Designing a small binder for a tick transposon protein

A phenylalanine sits in a loop of our target, right beside a tyrosine, so that two aromatic rings face an approaching binder. The target is a tick transposon protein from Ixodidae, possibly just one domain of it, and our binder is a helical miniprotein of 88 residues. Every structure and binding effect here comes from computation, and none has been measured in a laboratory.

Target sequence: MKKTLNLPFLTTRRLISRLCLFHKIFYDNETLKQSLFIPPAYISTRLDHHLKIGVPCSNTNLYFGSFLQKTSVDWNSLPAGIVSTKELEKFKSALANHFY

Starting binder: MRKRILRMFKKLFEDEKEKEKLDKLEEEVEKEESEEAIIKYDLLVDVIESDFEKTNGPSIYDNMEKFEKFLIENPEIIKQIIKLVLSL

Folding the sequences together gives this model.
Amino acid sequence: MKKTLNLPFLTTRRLISRLCLFHKIFYDNETLKQSLFIPPAYISTRLDHHLKIGVPCSNTNLYFGSFLQKTSVDWNSLPAGIVSTKELEKFKSALANHFY
Amino acid sequence: MRKRILRMFKKLFEDEKEKEKLDKLEEEVEKEESEEAIIKYDLLVDVIESDFEKTNGPSIYDNMEKFEKFLIENPEIIKQIIKLVLSL
């Protein structure tokens, strides 16, 4: 049995907040979604969920590129059941259960 | 310093609705009584700072005048991000 301190670290809280912002862009703001998100080059039927977002290159001049780069990786790694949750508060609760 | 940054964000908006939300966030962050408010503020800075650091170098706190000019140069997309964060 692994006994560690399971405090919610600042990093985990920031990850959840970044994913919640990403979720609002994805579901609630089509203008920003079209401006900021890029389509994935490839979606693997084995490895990816259907809501995968393209990961911008680290050296691009896109607005909020560092946020988009790191958060799209985290979004693409989420289980399909979590990422498909359209209600923000349910999504946030699912993230908390997932990362704690 | 959080107060000054939030007031720069407030200057981007003409709509009193968004200014009132930023005033509330400023009050909550200043008192340090709301963990949710501090996380919300940190998200705003993290998102916006990531582009500022790419083009201007050191952190926001070392170049507040440059940061204000950065905000004014691209106000529409920055305003939309602020609105979304405030609605979380």
């Amino acid at each position: 049995m692994k006994k560690t301190l399971n405090l919610p670290f600042l990093t985990t809280r920031r990850l959840i907040s970044r994913l919640c912002l990403f979720h609002k862009i994805f579901y609630d703001n089509e203008t920003l979604k079209q401006s900021l998100f890029i389509p994935p080059a490839y979606i693997s039927t084995r490895l990816d969920h259907h809501l995968k977002i393209g990961v911008p290159c680290s050296n691009t001049n896109l607005y909020f590129g560092s946020f988009l780069q790191k958060t799209s990786v985290d979004w693409n790694s989420l289980p399909a059941g979590i990422v498909s949750t359209k209600e923000l508060e349910k999504f946030k609760s699912a993230l908390a259960n997932h990362f704690y | 310093m959080r107060k000054r940054i939030l007031r720069m964000f407030k200057k981007l908006f003409e709509d009193e609705k968004e200014k009132e939300k930023l005033d509330k966030l400023e009050e909550e962050v200043e008192k340090e009584e709301s963990e949710e408010a501090i996380i919300k503020y940190d998200l705003l800075v993290d998102v916006i700072e990531s582009d500022f650091e790419k083009t201007n170098g050191p952190s926001i706190y070392d170049n507040m005048e440059k940061f204000e000019k950065f905000l004014i140069e691209n106000p529409e997309i920055i305003k939309q991000i602020i609105k979304l964060v405030l609605s979380l």

That phenylalanine is the target's Phe64, and its neighbour is Tyr63. Nearby target helices contribute Leu21, Leu32 and Phe67, along with the positive charges of Arg13, Arg14, Arg18 and Lys24. The binder meets them mainly with its third and fifth helices. We compare each design with the parent, the best sequence so far, and every change is to the binder.

1. With I78V, predicted binding is essentially unchanged. Ile78, in the fifth helix, rests against the target's Phe64, whereas the shorter valine only grazes it. That contact seems to matter little, and we keep the starting parent.

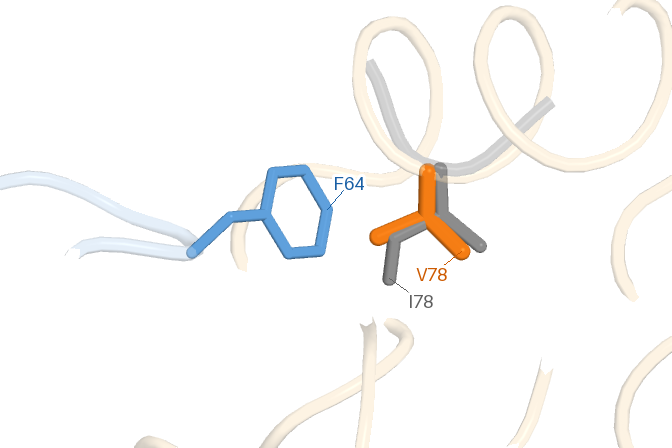
I78V beside the target's Phe64, with the old side chain gray, the new one orange and target residues blue. Dashes in these pictures mark polar contacts in a single prediction; some don't hold up in repeat predictions, and the text doesn't count them.

2. D42Q+L43I+S50I reduces predicted binding. In the third helix, Asp42's salt bridge to the target's Arg14 becomes a hydrogen bond from neutral glutamine. Leu43 touches the target's Ser17, Arg18 and Leu21, but isoleucine keeps only Ser17, while position 50 stays against Ser66. Either loss could be responsible.

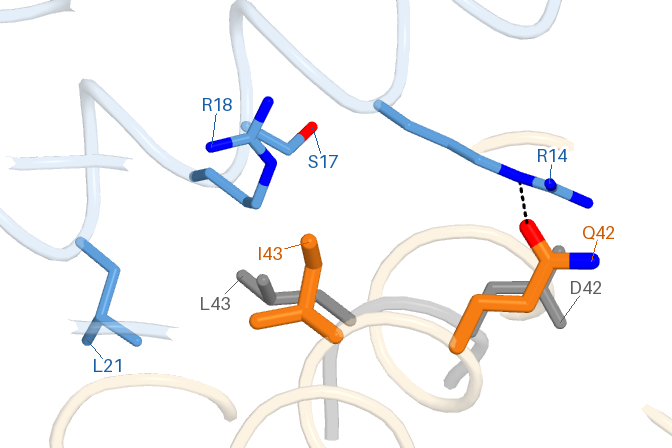
L43I and D42Q with the target's Arg14, Ser17, Arg18 and Leu21.

3. For I39L+V47I+L84A, predicted binding is improved. Positions 39 and 47 keep their target partners, Arg13 for the first and Phe64 and Phe67 for the second. Leu84 presses against the target's Leu21, Lys24, Ile25, Asn29 and Leu32, where alanine makes only light contact. This design alone cannot tell us which change helps, but it becomes the parent, carrying all three forward.

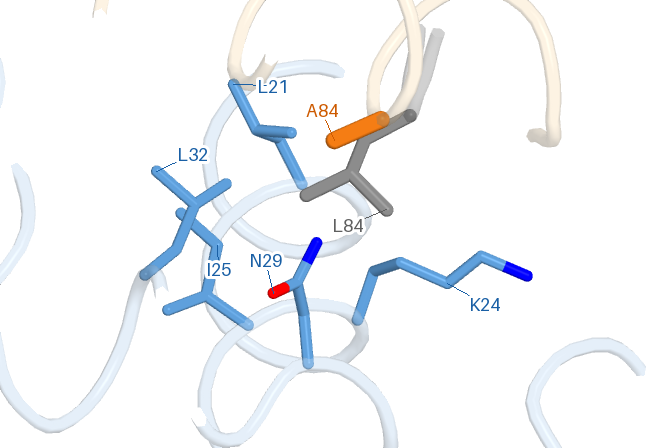
L84A facing the target's Leu21, Lys24, Ile25, Asn29 and Leu32.

4. L43I by itself sharply reduces predicted binding. Leucine lies against the target's Arg18 and Leu21, and isoleucine exchanges both for Ser17. The binder's Glu35 also stops packing against Arg13. Since these side chains are isomers, shape is the likely issue: isoleucine branches closer to the backbone.

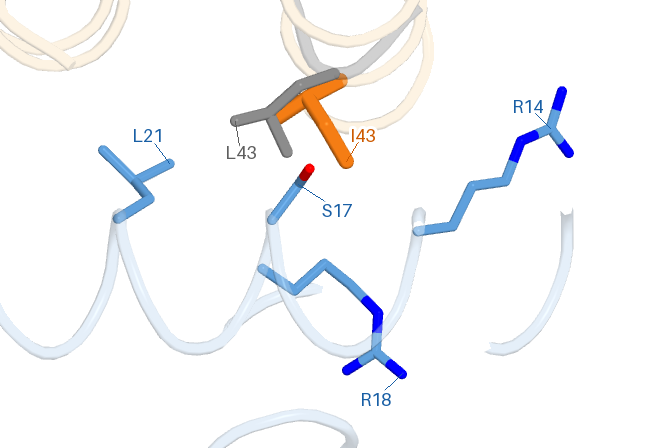
L43I with the target's Arg14, Ser17, Arg18 and Leu21.

5. We try L43F, and predicted binding is reduced. The ring keeps the target's Arg18 and Leu21 and adds Ser17. New contacts appear elsewhere, including a salt bridge from the binder's Asp46 to Arg14, although Glu35 again loses its packing on Arg13. Perhaps the bulkier ring shifts how the helix sits.

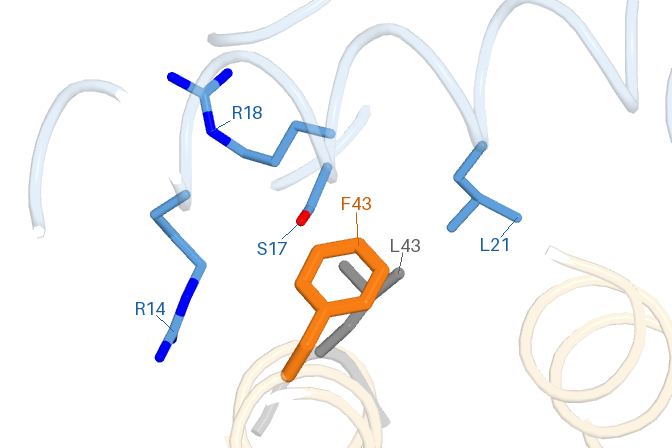
L43F with the target's Arg14, Ser17, Arg18 and Leu21.

6. Under L43M+S50Y+K54S, predicted binding is greatly reduced. In the parent, Leu43 is well engaged, Ser50 just brushes the target's Ser66, and Lys54 has no consistent partner. The new binder cannot be placed reliably on the target, so we have no contacts to interpret.

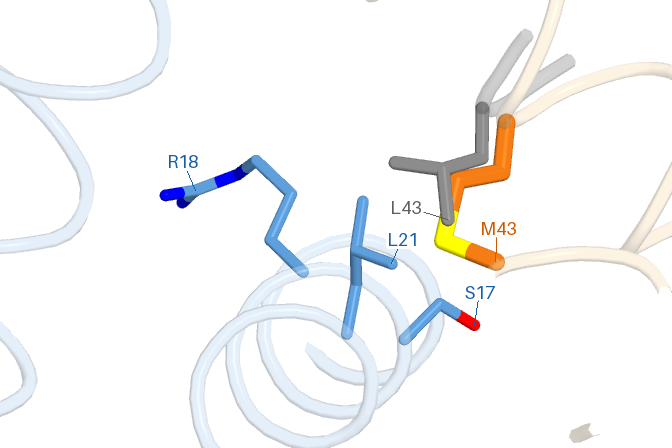
L43M near the target's Ser17, Arg18 and Leu21.

7. E35D leaves predicted binding about the same. Aspartate is one carbon shorter than glutamate, yet retains both the packing and the salt bridge with the target's Arg13. Either acid appears to serve, and the parent keeps Glu35.

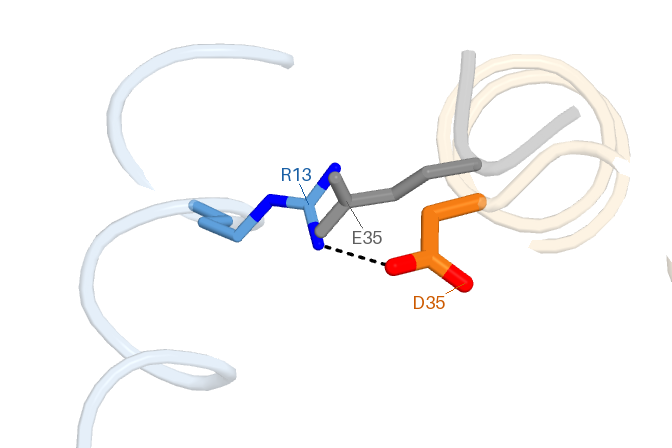
E35D beside the target's Arg13.

8. I47V+Q80E+I81A gives reduced predicted binding. Val47 still meets the target's Phe64 and Phe67, and Glu80 adds Thr31 to the existing Leu32 contact. Ile81 spans the target's Leu21 and Phe64, but alanine reaches only Phe64. Shrinking two hydrophobic side chains may leave this patch underfilled, though the new charge could also contribute.

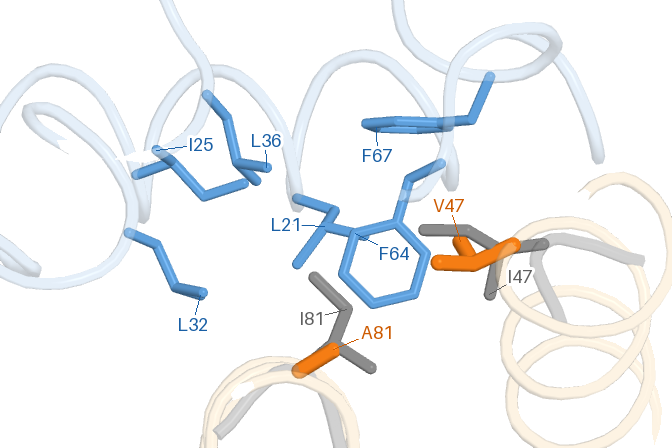
I47V and I81A among the target's Leu21, Ile25, Leu32, Leu36, Phe64 and Phe67.

9. When A84L restores the original leucine, predicted binding is reduced. Light contact gives way to close packing on the target's Leu21, Lys24, Ile25 and Leu32. This isolates one change from design 3 and shows that alanine is favored here. A plausible reading is that leucine crowds the surface, while alanine lets the fifth helix settle.

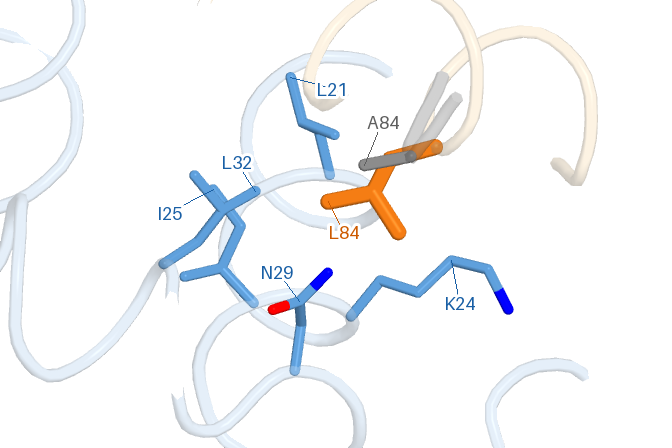
A84L facing the target's Leu21, Lys24, Ile25, Asn29 and Leu32.

10. With I77A+I78V+I81L, we see no real change in predicted binding. Ala77 still touches the target's Tyr63 and Phe64, and position 78 still skims Phe64. Leu81 holds Phe64 but lets go of Leu21. The changes may each be neutral or may offset one another, and none is kept.

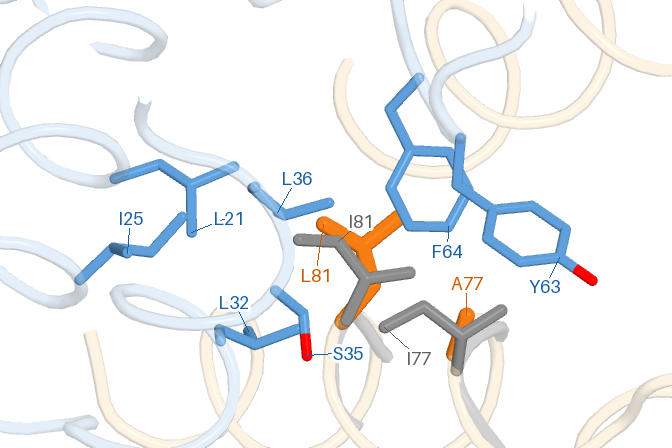
I77A and I81L with the target's Leu21, Leu32, Tyr63, Phe64 and neighbouring residues.

11. L6V+E36D+I47V also leaves predicted binding effectively unchanged. Position 6, in the first helix, has no lasting target contact with either residue. Shortening Glu36 gives up a salt bridge to the target's Lys92, while Val47 preserves the contacts with Phe64 and Phe67. Neither that bridge nor isoleucine's extra carbon looks essential.

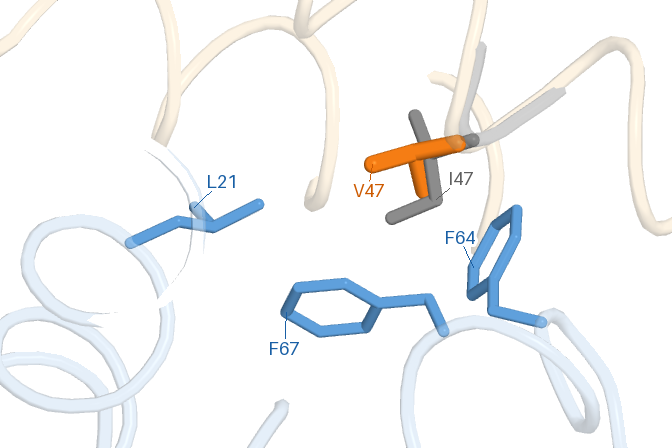
I47V with the target's Leu21, Phe64 and Phe67.

12. On its own, I81L improves predicted binding. Isoleucine touches the target's Leu21 and Phe64, and leucine only Phe64, so the contacts do not explain the gain. Leucine may fit the ring better or suit the helix better. This is our new parent, and it suggests that the companion changes in design 10 masked a benefit.

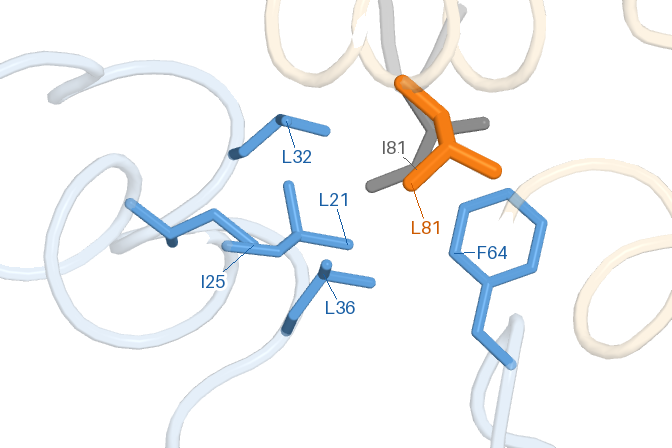
I81L among the target's Leu21, Ile25, Leu32, Leu36 and Phe64.

13. For L43V+I47V+D51G, predicted binding is reduced. Val43 adds the target's Ser17 and Phe67 to its partners, and Val47 trades Phe64 for Leu21. Asp51, which lies against Phe64 and hydrogen-bonds to its backbone, becomes a glycine with no side chain to do either. The binder's Ile77 also leaves Tyr63, so a looser hold on the aromatic loop is one possible cause.

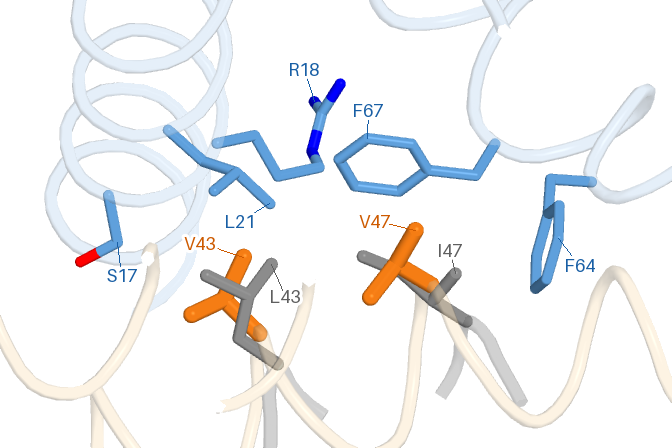
L43V and I47V with the target's Ser17, Arg18, Leu21, Phe64 and Phe67.

14. The single change D51S strongly reduces predicted binding. Serine still hydrogen-bonds to the backbone of the target's Phe64, packs against that residue and even adds Tyr63. The contacts alone do not account for the drop. Aspartate's charged carboxylate may simply be a better partner for the loop backbone than a short, neutral hydroxyl.

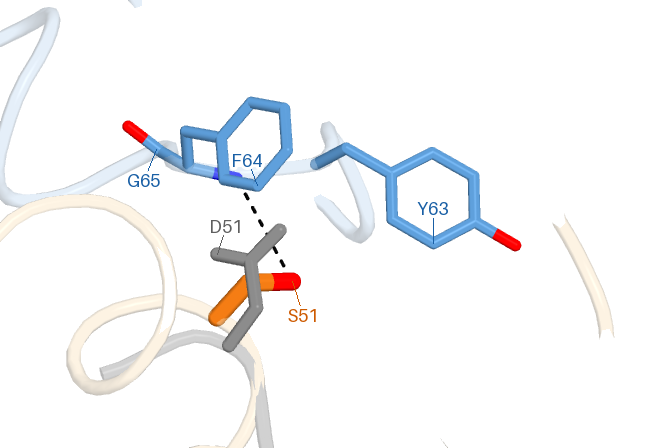
D51S beside the target's Tyr63, Phe64 and Gly65.

15. D51S+I77M+L88Y brings a large reduction in predicted binding. Ser51 keeps the backbone bond, while Met77 leaves the target's Phe64 and gains Ser35 and Leu36. At the binder's tip, Tyr88 gives up the target's Lys24, hydrogen-bonds to Ser17 and touches the target's own Leu88. The links from binder Asp42 to Arg14 and from binder Asn74 to Tyr63 disappear. Since D51S is costly alone, we cannot judge its companions.

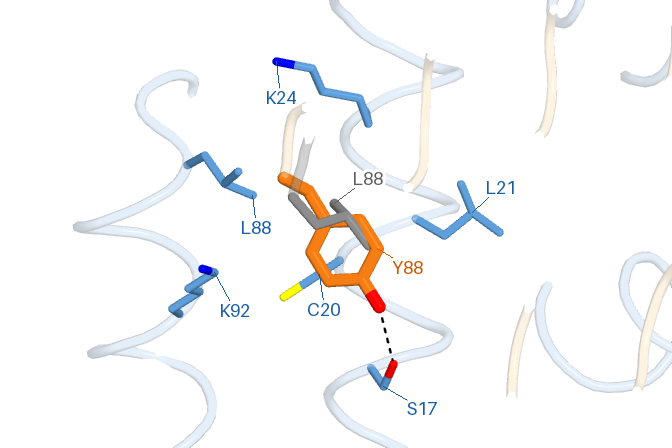
L88Y with the target's Ser17, Cys20, Leu21, Lys24, Leu88 and Lys92.

16. With L43F+D51H+N74W, predicted binding is again heavily reduced. Larger rings replace Leu43 and two hydrogen-bonding residues: Asp51, paired with the target's Phe64, and the loop residue Asn74, paired with Tyr63. No dependable arrangement of the complex emerges, so crowding is only a guess.

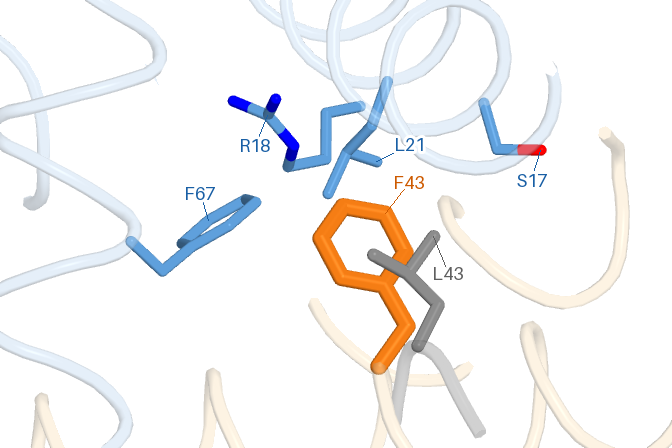
L43F near the target's Ser17, Arg18, Leu21 and Phe67.

17. A84L, now in the parent carrying Leu81, reduces predicted binding by a wide margin. Once more, leucine packs on the target's Leu21, Lys24, Ile25 and Leu32, which alanine at most grazes. In both parents, then, the smaller side chain fares better despite touching less.

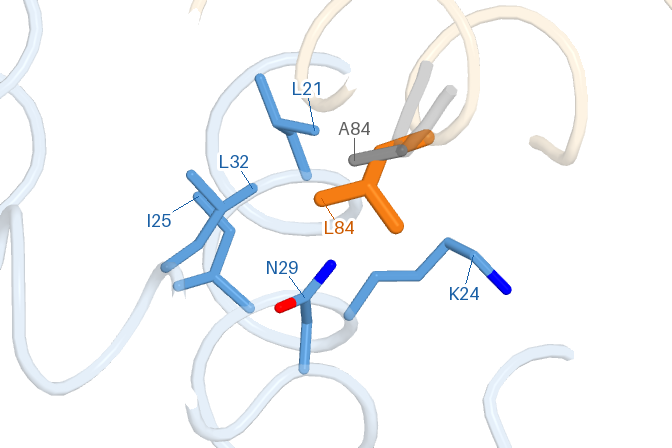
A84L with the target's Leu21, Lys24, Ile25, Asn29 and Leu32.

18. L43Q+Q80N+L88Y leaves predicted binding severely reduced. Gln43 keeps the target's Leu21 but loses Arg18, and the shorter Asn80 loses Thr31. Tyr88 leaves Lys24, and both it and Gln43 hydrogen-bond to the target's Ser17. Those bonds apparently cannot make up for the altered packing and the loss of Asp42's salt bridge to Arg14, though no single change can be blamed.

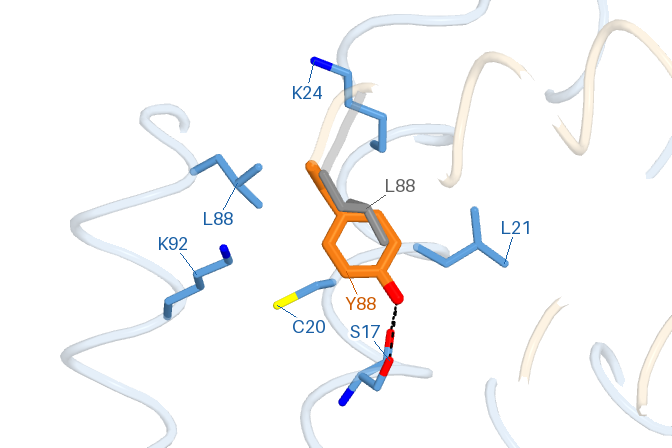
L88Y among the target's Ser17, Cys20, Leu21, Lys24, Leu88 and Lys92.

Our best binder is design 12, which differs from the start by I39L+V47I+I81L+L84A. Its predicted binding is greatly improved over the starting design, and its interface is modelled with confidence.

Final binder: MRKRILRMFKKLFEDEKEKEKLDKLEEEVEKEESEEAILKYDLLVDIIESDFEKTNGPSIYDNMEKFEKFLIENPEIIKQLIKAVLSL

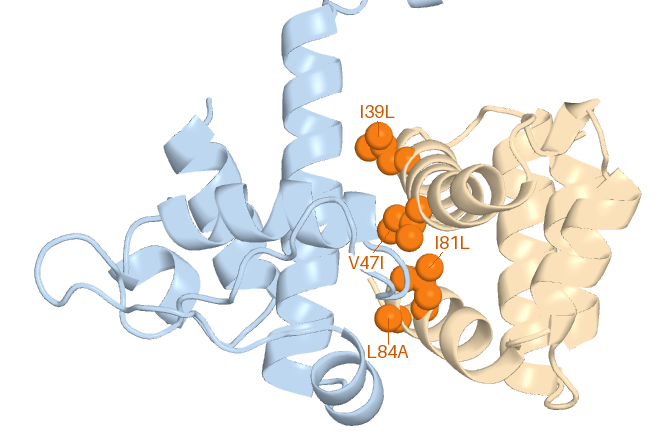
The whole final complex, with the target pale blue, the binder pale orange and the side chains that differ from the start as orange spheres.

So what does this target want? The predictions favor medium-sized hydrophobic side chains around its aromatic residues: leucine at binder position 81, isoleucine or valine at 47, and isoleucine retained at 77. They favor Leu43 against the target's Arg18 and Leu21, a small alanine at 84, and Asp51 at the backbone of Phe64.

Around that core, the best model has an acid at binder position 35 for the target's Arg13, Asp42 for Arg14, Asn74 for Tyr63, and Leu88 against Cys20, Leu21 and Lys24. The last three are replaced only alongside other changes, so their individual worth is less certain.

The predictions argue against isoleucine or phenylalanine at 43, serine at 51 and leucine at 84. On this surface they favor side chains of a fitting size and shape, even when an alternative touches more of the target.